# Reading a minibinder's interface with MazG

The starting design is an 88-residue minibinder that lays its second and third helices against an actinomycete protein containing a putative MazG NTP pyrophosphohydrolase catalytic core.

Target sequence, possibly a single domain: MNDPTDLAALADQMSTALDNAFADSDPRIRQTLALAEEAGEFVQAARRYLGLARHTGDLDQVAAELADVVITAFVTARTFGIDLPTEITTKAGVIVTRGWRDTPAS

Starting binder: LKYLEKIINDSSDEALKKLRASVMLKVMKGGDDKASIELGFEFIFLHNAAMLELDDADDLEATQKKYIKKFTKLFEKYGVTDEDLMAV

In silico complex, binder last:
């Protein structure tokens, strides 16, 4: 049964398609650039929604670009051989224990 | 670069996305060539800046001229031609 929120399985499928399309390139360079690209798209969509640009946009576009960032991050992790779900779980555990930022006790 | 000028003077989301796609295709076709990789990294940050600044420009014409100059300099440095830009 396919779980539509199983990002690791989705990343495997997308990585295979991208590898077929760009067979002679290093997929890690490709995905590093793709992540920067998607971050820029998200910032543009967010600025339009927040009234910080001359063009306007809606929350649906922000959500779509944010999803693209997350998907691209998982595809990127696959190309680097990173177990991203485990890294996220580990990082979240540190944040919960220590706090969002290192701050003095006072 | 006559096609680059057409793209930037259009400034639509579609035009800027096509510009990005064509340059990234050239970068990827370059494989492990160091100049192709450097083009990719220099281009993506310049393109992100152009996207945001053109979208918020008080003087759109001046902003378009600014980015035509910046992209022309970059493309001359790395040998990107109008033919490359028309590939997508």
């Amino acid at each position: 049964m396919n779980d539509p929120t199983d990002l690791a399985a989705l990343a495997d499928q997308m990585s295979t398609a991208l590898d077929n399309a760009f067979a002679d390139s290093d997929p890690r360079i490709r995905q590093t650039l793709a992540l920067a690209e998607e971050a820029g798209e998200f910032v543009q969509a967010a600025r339009r929604y927040l009234g910080l640009a001359r063009h306007t946009g809606d929350l649906d576009q922000v959500a779509a670009e944010l999803a693209d960032v997350v998907i691209t991050a998982f595809v990127t992790a696959r190309t680097f051989g990173i177990d991203l779900p485990t890294e996220i779980t580990t990082k979240a555990g540190v944040i919960v224990t220590r706090g969002w930022r290192d701050t003095p006790a006072s | 670069l006559k096609y680059l000028e057409k793209i930037i003077n259009d400034s639509s989301d579609e035009a800027l996305k096509k510009l990005r796609a064509s340059v990234m295709l050239k970068v990827m076709k370059g494989g492990d060539d160091k100049a192709s990789i450097e083009l990719g990294f220099e281009f993506i940050f310049l393109h992100n800046a152009a996207m945001l600044e053109l979208d918020d420009a008080d003087d759109l014409e001046a902003t378009q001229k600014k980015y035509i100059k910046k992209f022309t300099k970059l493309f001359e440095k790395y040998g990107v031609t109008d033919e490359d830009l028309m590939a997508v």

Binder helix 3 follows the target's helix from Ile29 to Arg48, then meets the loop carrying Arg54 and His55. Helix 2 lies alongside, reaching target Phe22, Glu37, Glu41 and Arg48.

All structures and binding changes here are computed, not measured. Each design is compared with the baseline, the best design so far, and swaps always refer to the binder.

## The face of helix 2

Q: What verdict would you give M28H for predicted binding?

A: Favourable; predicted binding goes up, and this becomes the baseline. Like the methionine, His28 rests against target Phe22 and Arg30, but it also reaches Ser25. A polar ring may suit this partly polar patch, although binder Met24 loosens its hold on target Leu33.

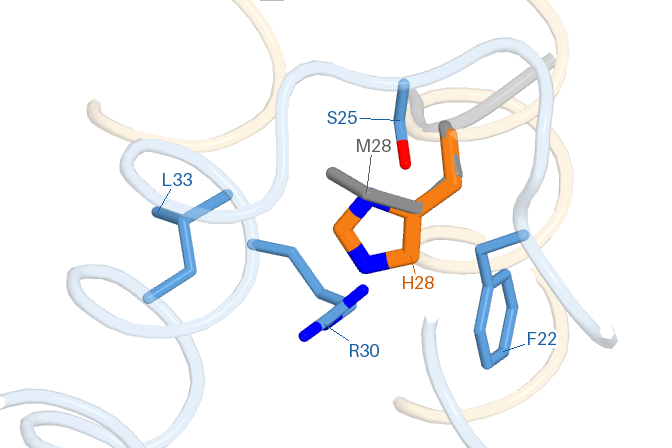
M28H near target Phe22, Ser25, Arg30 and Leu33, with the old side chain gray, the new one orange and target residues blue. Dashes in these pictures mark polar contacts in a single prediction; a bond that most other predictions lack is treated as absent in the text.

Q: Would replacing the baseline with R20L + N48H improve predicted binding?

A: No, it is a large setback, and no reliable bound arrangement emerges. Binder Arg20 forms salt bridges with target Glu37 and Glu41, which leucine cannot do. On helix 3, Asn48 hydrogen-bonds to the backbone of target Ala36, where histidine may fit poorly. Either swap could be responsible.

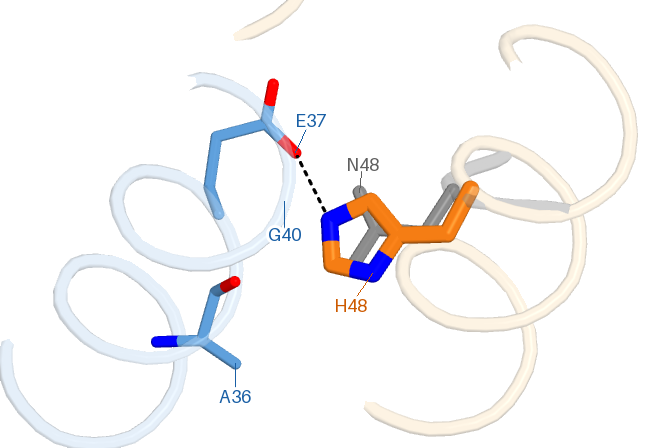
N48H near target Ala36, Glu37 and Gly40.

Q: Does R20K raise predicted binding?

A: It doesn't; it lowers it. Lys20 keeps the packing and salt bridges at target Glu37 and Glu41, so the contacts leave the drop unexplained. Arginine's broad guanidinium group may engage these carboxylates better.

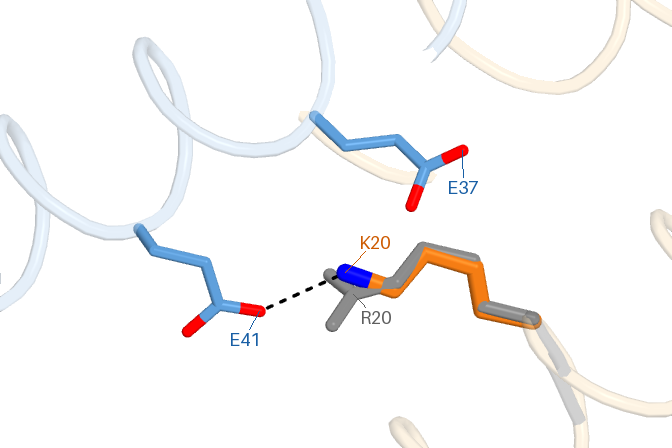
R20K near target Glu37 and Glu41.

Q: How does modelled binding shift, if at all, with M24F?

A: It hardly shifts, so the baseline stands. Binder Met24 only grazes target Leu33 and Glu37, whereas phenylalanine settles against them. More contact does not guarantee a gain.

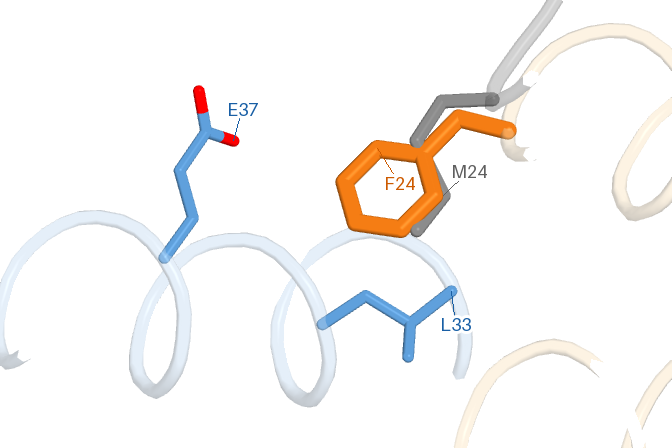
M24F near target Leu33 and Glu37.

## Helix 3 and its surroundings

Q: Is D32K + D56S predicted to weaken or strengthen binding?

A: Strengthen, and both swaps join the baseline. In the binder's loop, Lys32 replaces a negative charge near target Asp24 and Asp26, perhaps easing repulsion. On helix 3, Ser56 hydrogen-bonds to target Arg47 in place of a salt bridge and leaves Ala53. Binder Asp58 loses its salt bridge to target Arg54, and Asp55 its packing against target His55. Neither swap can be credited alone.

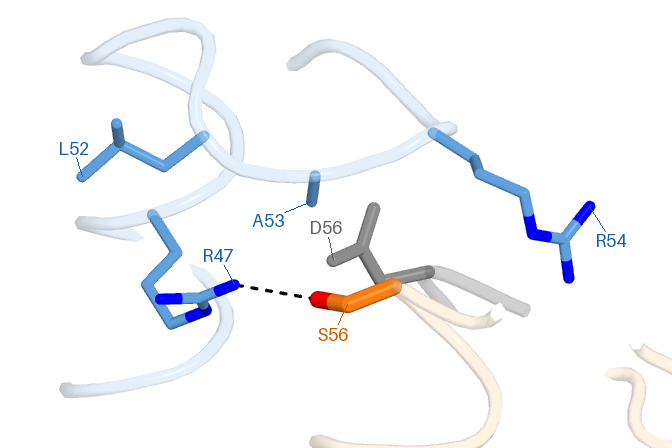
D56S near target Arg47, Leu52, Ala53 and Arg54.

Q: Is Y67W expected to gain or lose affinity?

A: It is expected to lose affinity and is dropped. Neither residue makes lasting contact with the target from this spot on helix 4, so contacts offer no explanation. The larger ring might disturb the binder's own packing.

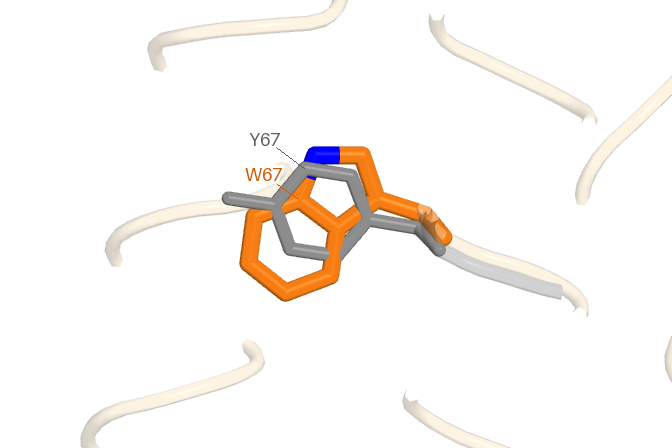
Y67W, with no target residue close enough to draw.

Q: What is the verdict on M51S?

A: Unfavourable; predicted binding goes down. Binder Met51 covers target Gly40 and Gln44, while Ser51 offers only a backbone hydrogen bond to Gln44. Glycine leaves a hollow that a long nonpolar side chain probably fills better.

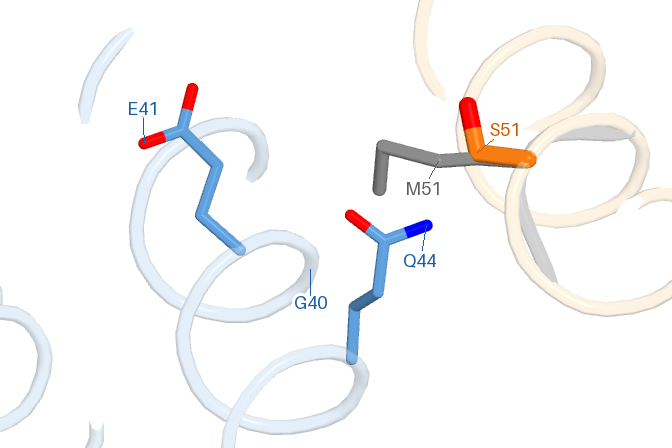
M51S near target Gly40, Glu41 and Gln44.

Q: Would I44Y + D55H improve on the baseline?

A: No, it is a severe predicted setback, with no dependable placement on the target. Binder Ile44 fits against target Ala36 and Glu37, where tyrosine may be too bulky. Binder Asp55 pairs with target Arg48 and hydrogen-bonds to Arg54 and His55; histidine removes its negative charge. The effects cannot be separated.

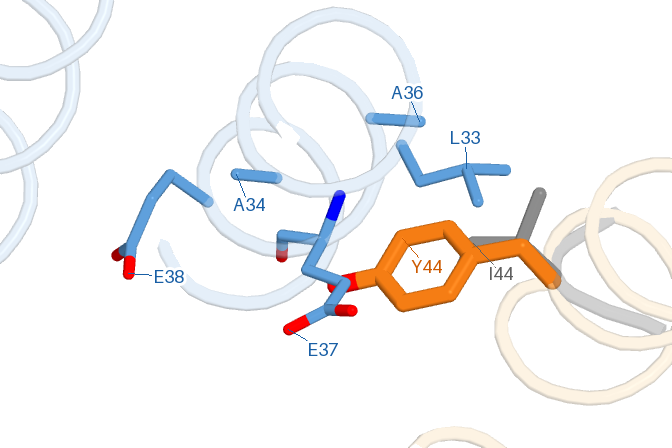
I44Y, laid onto the earlier design's pose, near target Leu33, Ala36 and Glu37.

## Along the target's helix and loops

Q: Does R20Y raise predicted binding?

A: No, it lowers it. Tyr20 still leans on target Glu37 but cannot form salt bridges with it or Glu41. Binder Met51 gains contacts with target Glu41 and Gln44, apparently too little compensation. Since lysine also falls short, both arginine's charge and its shape seem to matter.

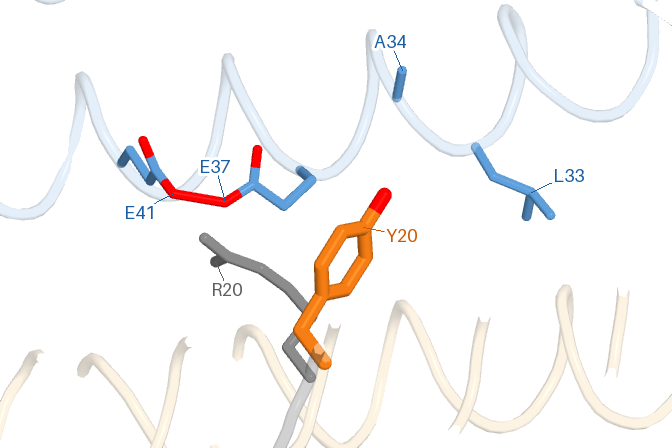
R20Y near target Leu33, Ala34, Glu37 and Glu41.

Q: Which way, if any, does modelled binding move with H28L + F41D?

A: Sharply downward. Leu28 still lies against target Phe22 and Arg30, and touches Ser25. Binder Phe41 covers target Ile29, Thr32 and Leu33, but aspartate only brushes Leu33. Binder Lys32 gains a salt bridge to target Asp26 while nearing the like-charged Arg28. Putting a charge on the hydrophobic patch is the likelier cause, though it is not isolated.

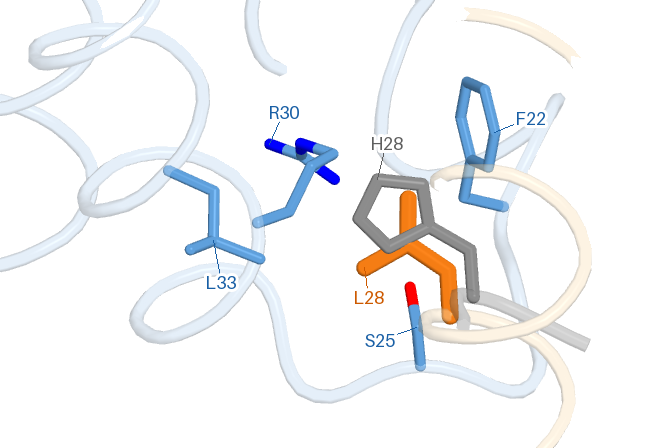
H28L near target Phe22, Ser25, Arg30 and Leu33.

Q: Does D55G weaken or strengthen predicted binding?

A: It weakens it greatly. Gly55 keeps the backbone hydrogen bond to target Arg54 but loses the salt bridge to Arg48 and the hydrogen bond to His55. Binder Leu52 also slips off target Gln44. The carboxylate appears to anchor this end, and glycine may loosen the helix too.

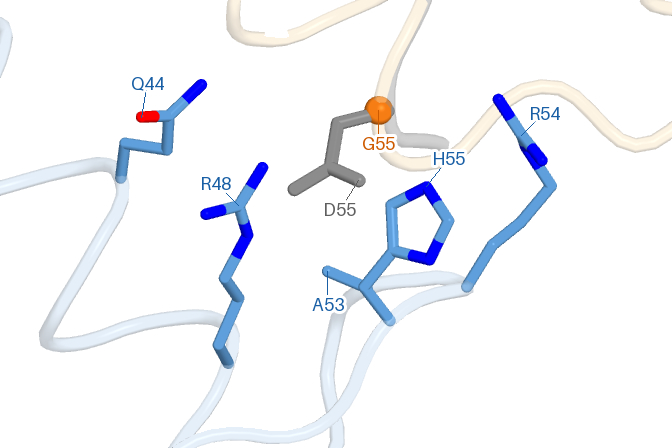
D55G near target Gln44, Arg48, Arg54 and His55.

Q: Is F41G likely to gain or lose affinity?

A: It is predicted to lose a great deal. Without the ring, the binder uncovers target Ile29 and Thr32 and scarcely reaches Leu33, while binder His28 leaves target Phe22. Together with the aspartate design, this suggests that position 41 needs hydrophobic bulk.

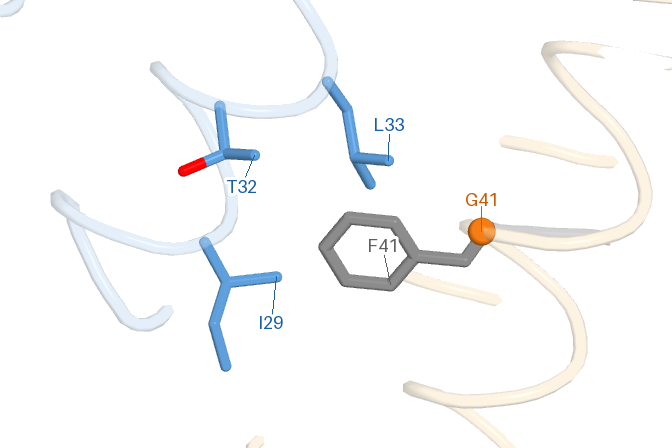
F41G near target Ile29, Thr32 and Leu33.

Q: What verdict would you give I37A?

A: Favourable; predicted binding rises, and the swap enters the baseline. Ala37 still touches target Ile29, though binder Phe41 no longer does. Binder His28 gains a backbone hydrogen bond to target Ser25, and Lys32 settles against target Asp26. The smaller side chain may let the binder sit closer to this loop.

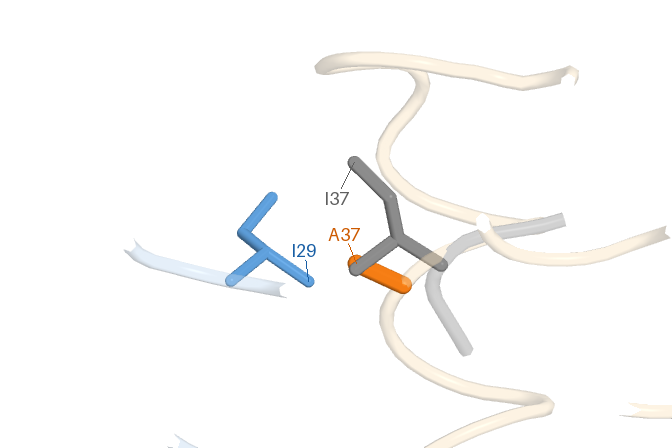
I37A near target Ile29.

## The centre and edges of the interface

Q: Would D55W + S56A improve on the baseline?

A: No, predicted binding falls far, and the binder finds no trustworthy position. Tryptophan removes the carboxylate facing target Arg48 and His55, while alanine removes the hydroxyl that bonds to target Arg47. The glycine design makes binder position 55 the main suspect, but S56A could contribute.

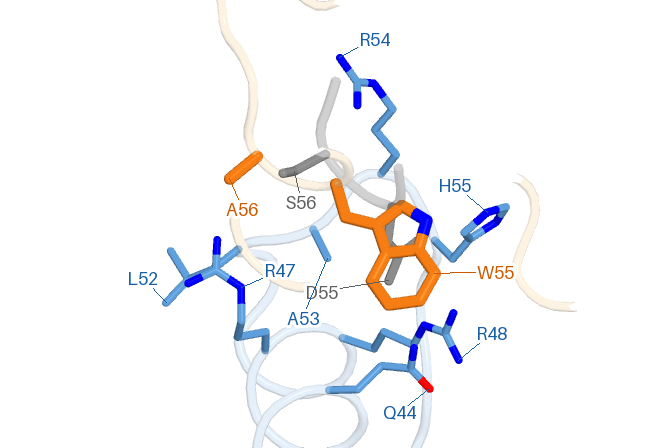
D55W + S56A near target Arg47, Arg48, Arg54 and His55.

Q: Does G40F raise predicted binding?

A: It doesn't; it lowers it drastically, leaving the bound arrangement uncertain. Binder Gly40, on helix 3, makes only glancing contact with target Leu33. That apparent gap may be too tight for a ring, which could clash with the target or the binder itself.

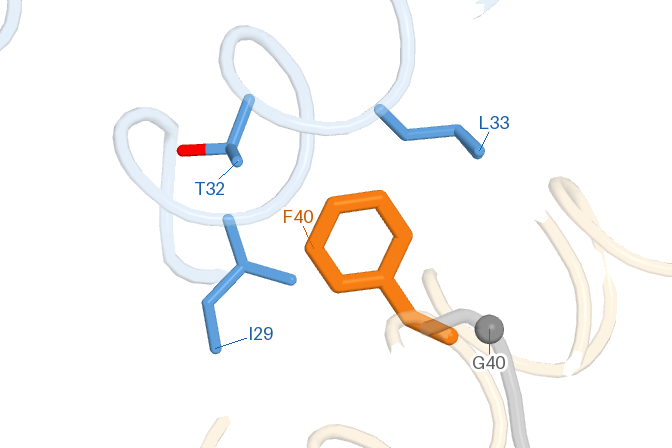
G40F near target Ile29, Thr32 and Leu33.

Q: How does modelled binding respond to D13T?

A: It shifts downward. On helix 2, Asp13's salt bridge to target Arg48 becomes a hydrogen bond from threonine. Binder Lys17 gains a salt bridge to target Glu41, while Met51 loses target Gln44. A neutral hydroxyl seems a poorer partner for the arginine.

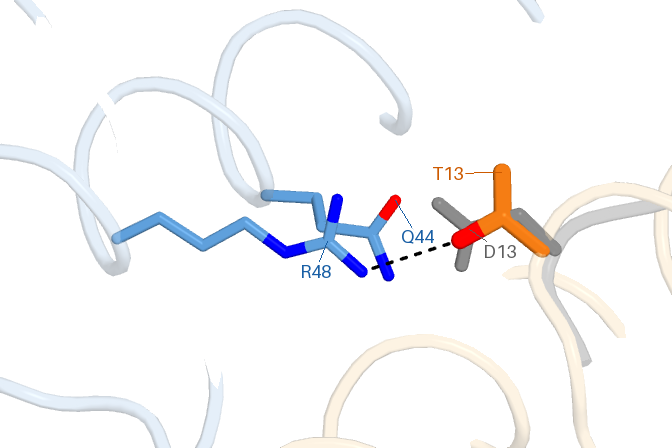
D13T near target Gln44 and Arg48.

Q: Is D13E + A57V predicted to weaken or strengthen binding?

A: Weaken. Glu13 keeps the salt bridge to target Arg48 but brings its charge near target Glu41. In the binder's loop, Val57 rests against target Arg54 in place of alanine's backbone hydrogen bond. Binder Ser56 switches its bond from target Arg47 to Arg54, and Met51 leaves target Gly40 while bonding to Gln44. Repulsion is plausible, but either swap may be at fault.

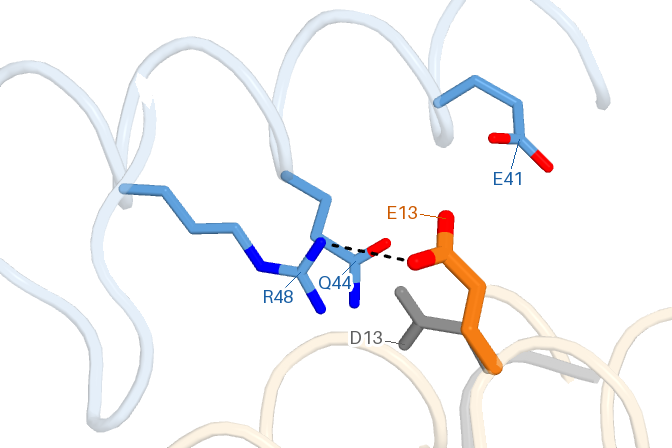
D13E near target Glu41, Gln44 and Arg48.

Q: Should G31A + N48D gain or lose affinity?

A: A large loss is expected. Binder Asp48 loses asparagine's hydrogen bond to the backbone of target Ala36, presumably because a carboxylate cannot donate one. In the binder's loop, Ala31 presses on target Ser25, which glycine only skims. Binder His28 loses its Phe22 contact and Ser25 hydrogen bond, and Lys32 leaves target Asp26. Both swaps could contribute.

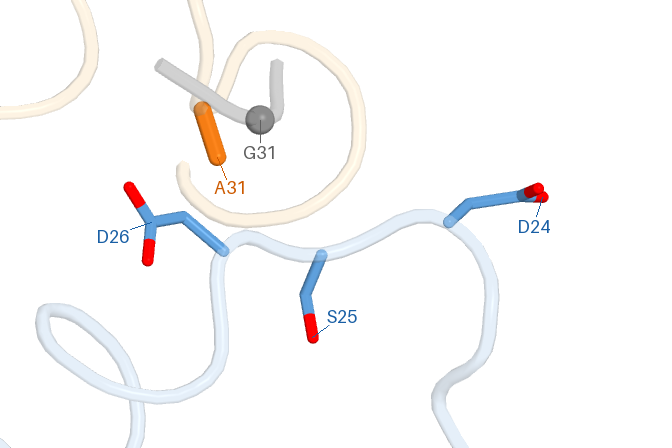
G31A near target Asp24, Ser25 and Asp26.

Q: What is the verdict on M24F in the current baseline?

A: Neutral; predicted binding is about flat, and methionine stays. Binder Met24 now rests on target Leu33. Phenylalanine adds contact with Glu37, and binder Phe41 regains target Ile29, again without a clear benefit.

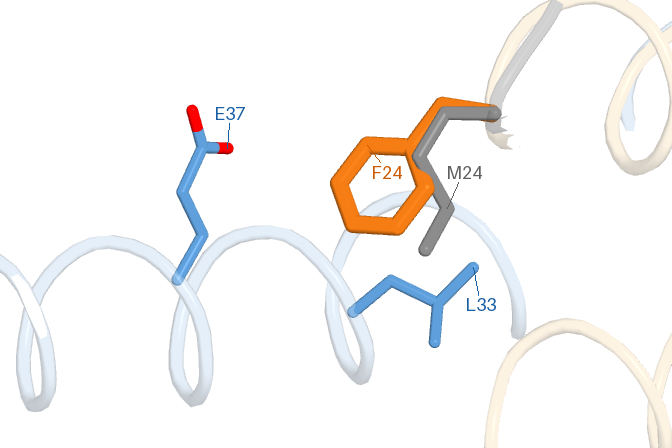
M24F near target Leu33 and Glu37.

## What the target asks of a binder

The best design carries M28H + D32K + I37A + D56S. Its predicted binding is far better than the start's, and its interface is modelled with confidence.

Final binder: LKYLEKIINDSSDEALKKLRASVMLKVHKGGKDKASAELGFEFIFLHNAAMLELDSADDLEATQKKYIKKFTKLFEKYGVTDEDLMAV

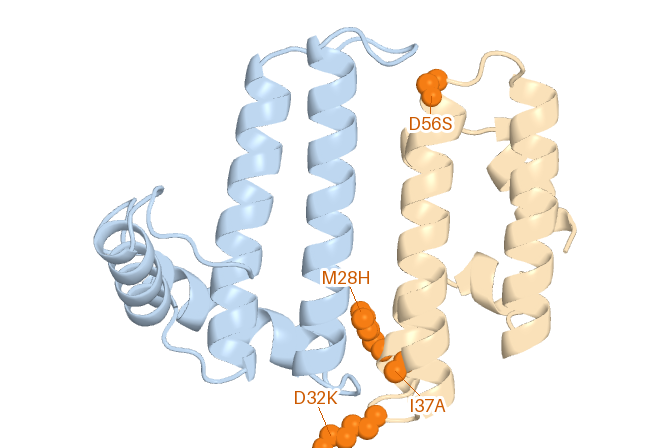
The final complex, with the target pale blue, the binder pale orange and side chains that differ from the start as orange spheres.

The predictions favour a hydrophobic centre: binder Phe41 over target Thr32 and Leu33, and Met51 over Gly40 and Gln44. Around it they favour matched charges, with binder Arg20 facing target Glu37 and Glu41, and Asp13 and Asp55 facing Arg48. Binder Ile44 and the hydrogen-bond donor Asn48 also look worth keeping, though both are changed only alongside other swaps.

Near the target's Phe22 to Ile29 stretch, histidine is favoured at binder position 28 and a small alanine at 37. Lys32 and Ser56 are supported as a pair, and position 24 accepts methionine or phenylalanine. The predictions argue against bulk at binder position 40, tryptophan at 67, shrinking 41 or 51, removing the charges at 13, 20 and 55, or treating lysine as a substitute for Arg20.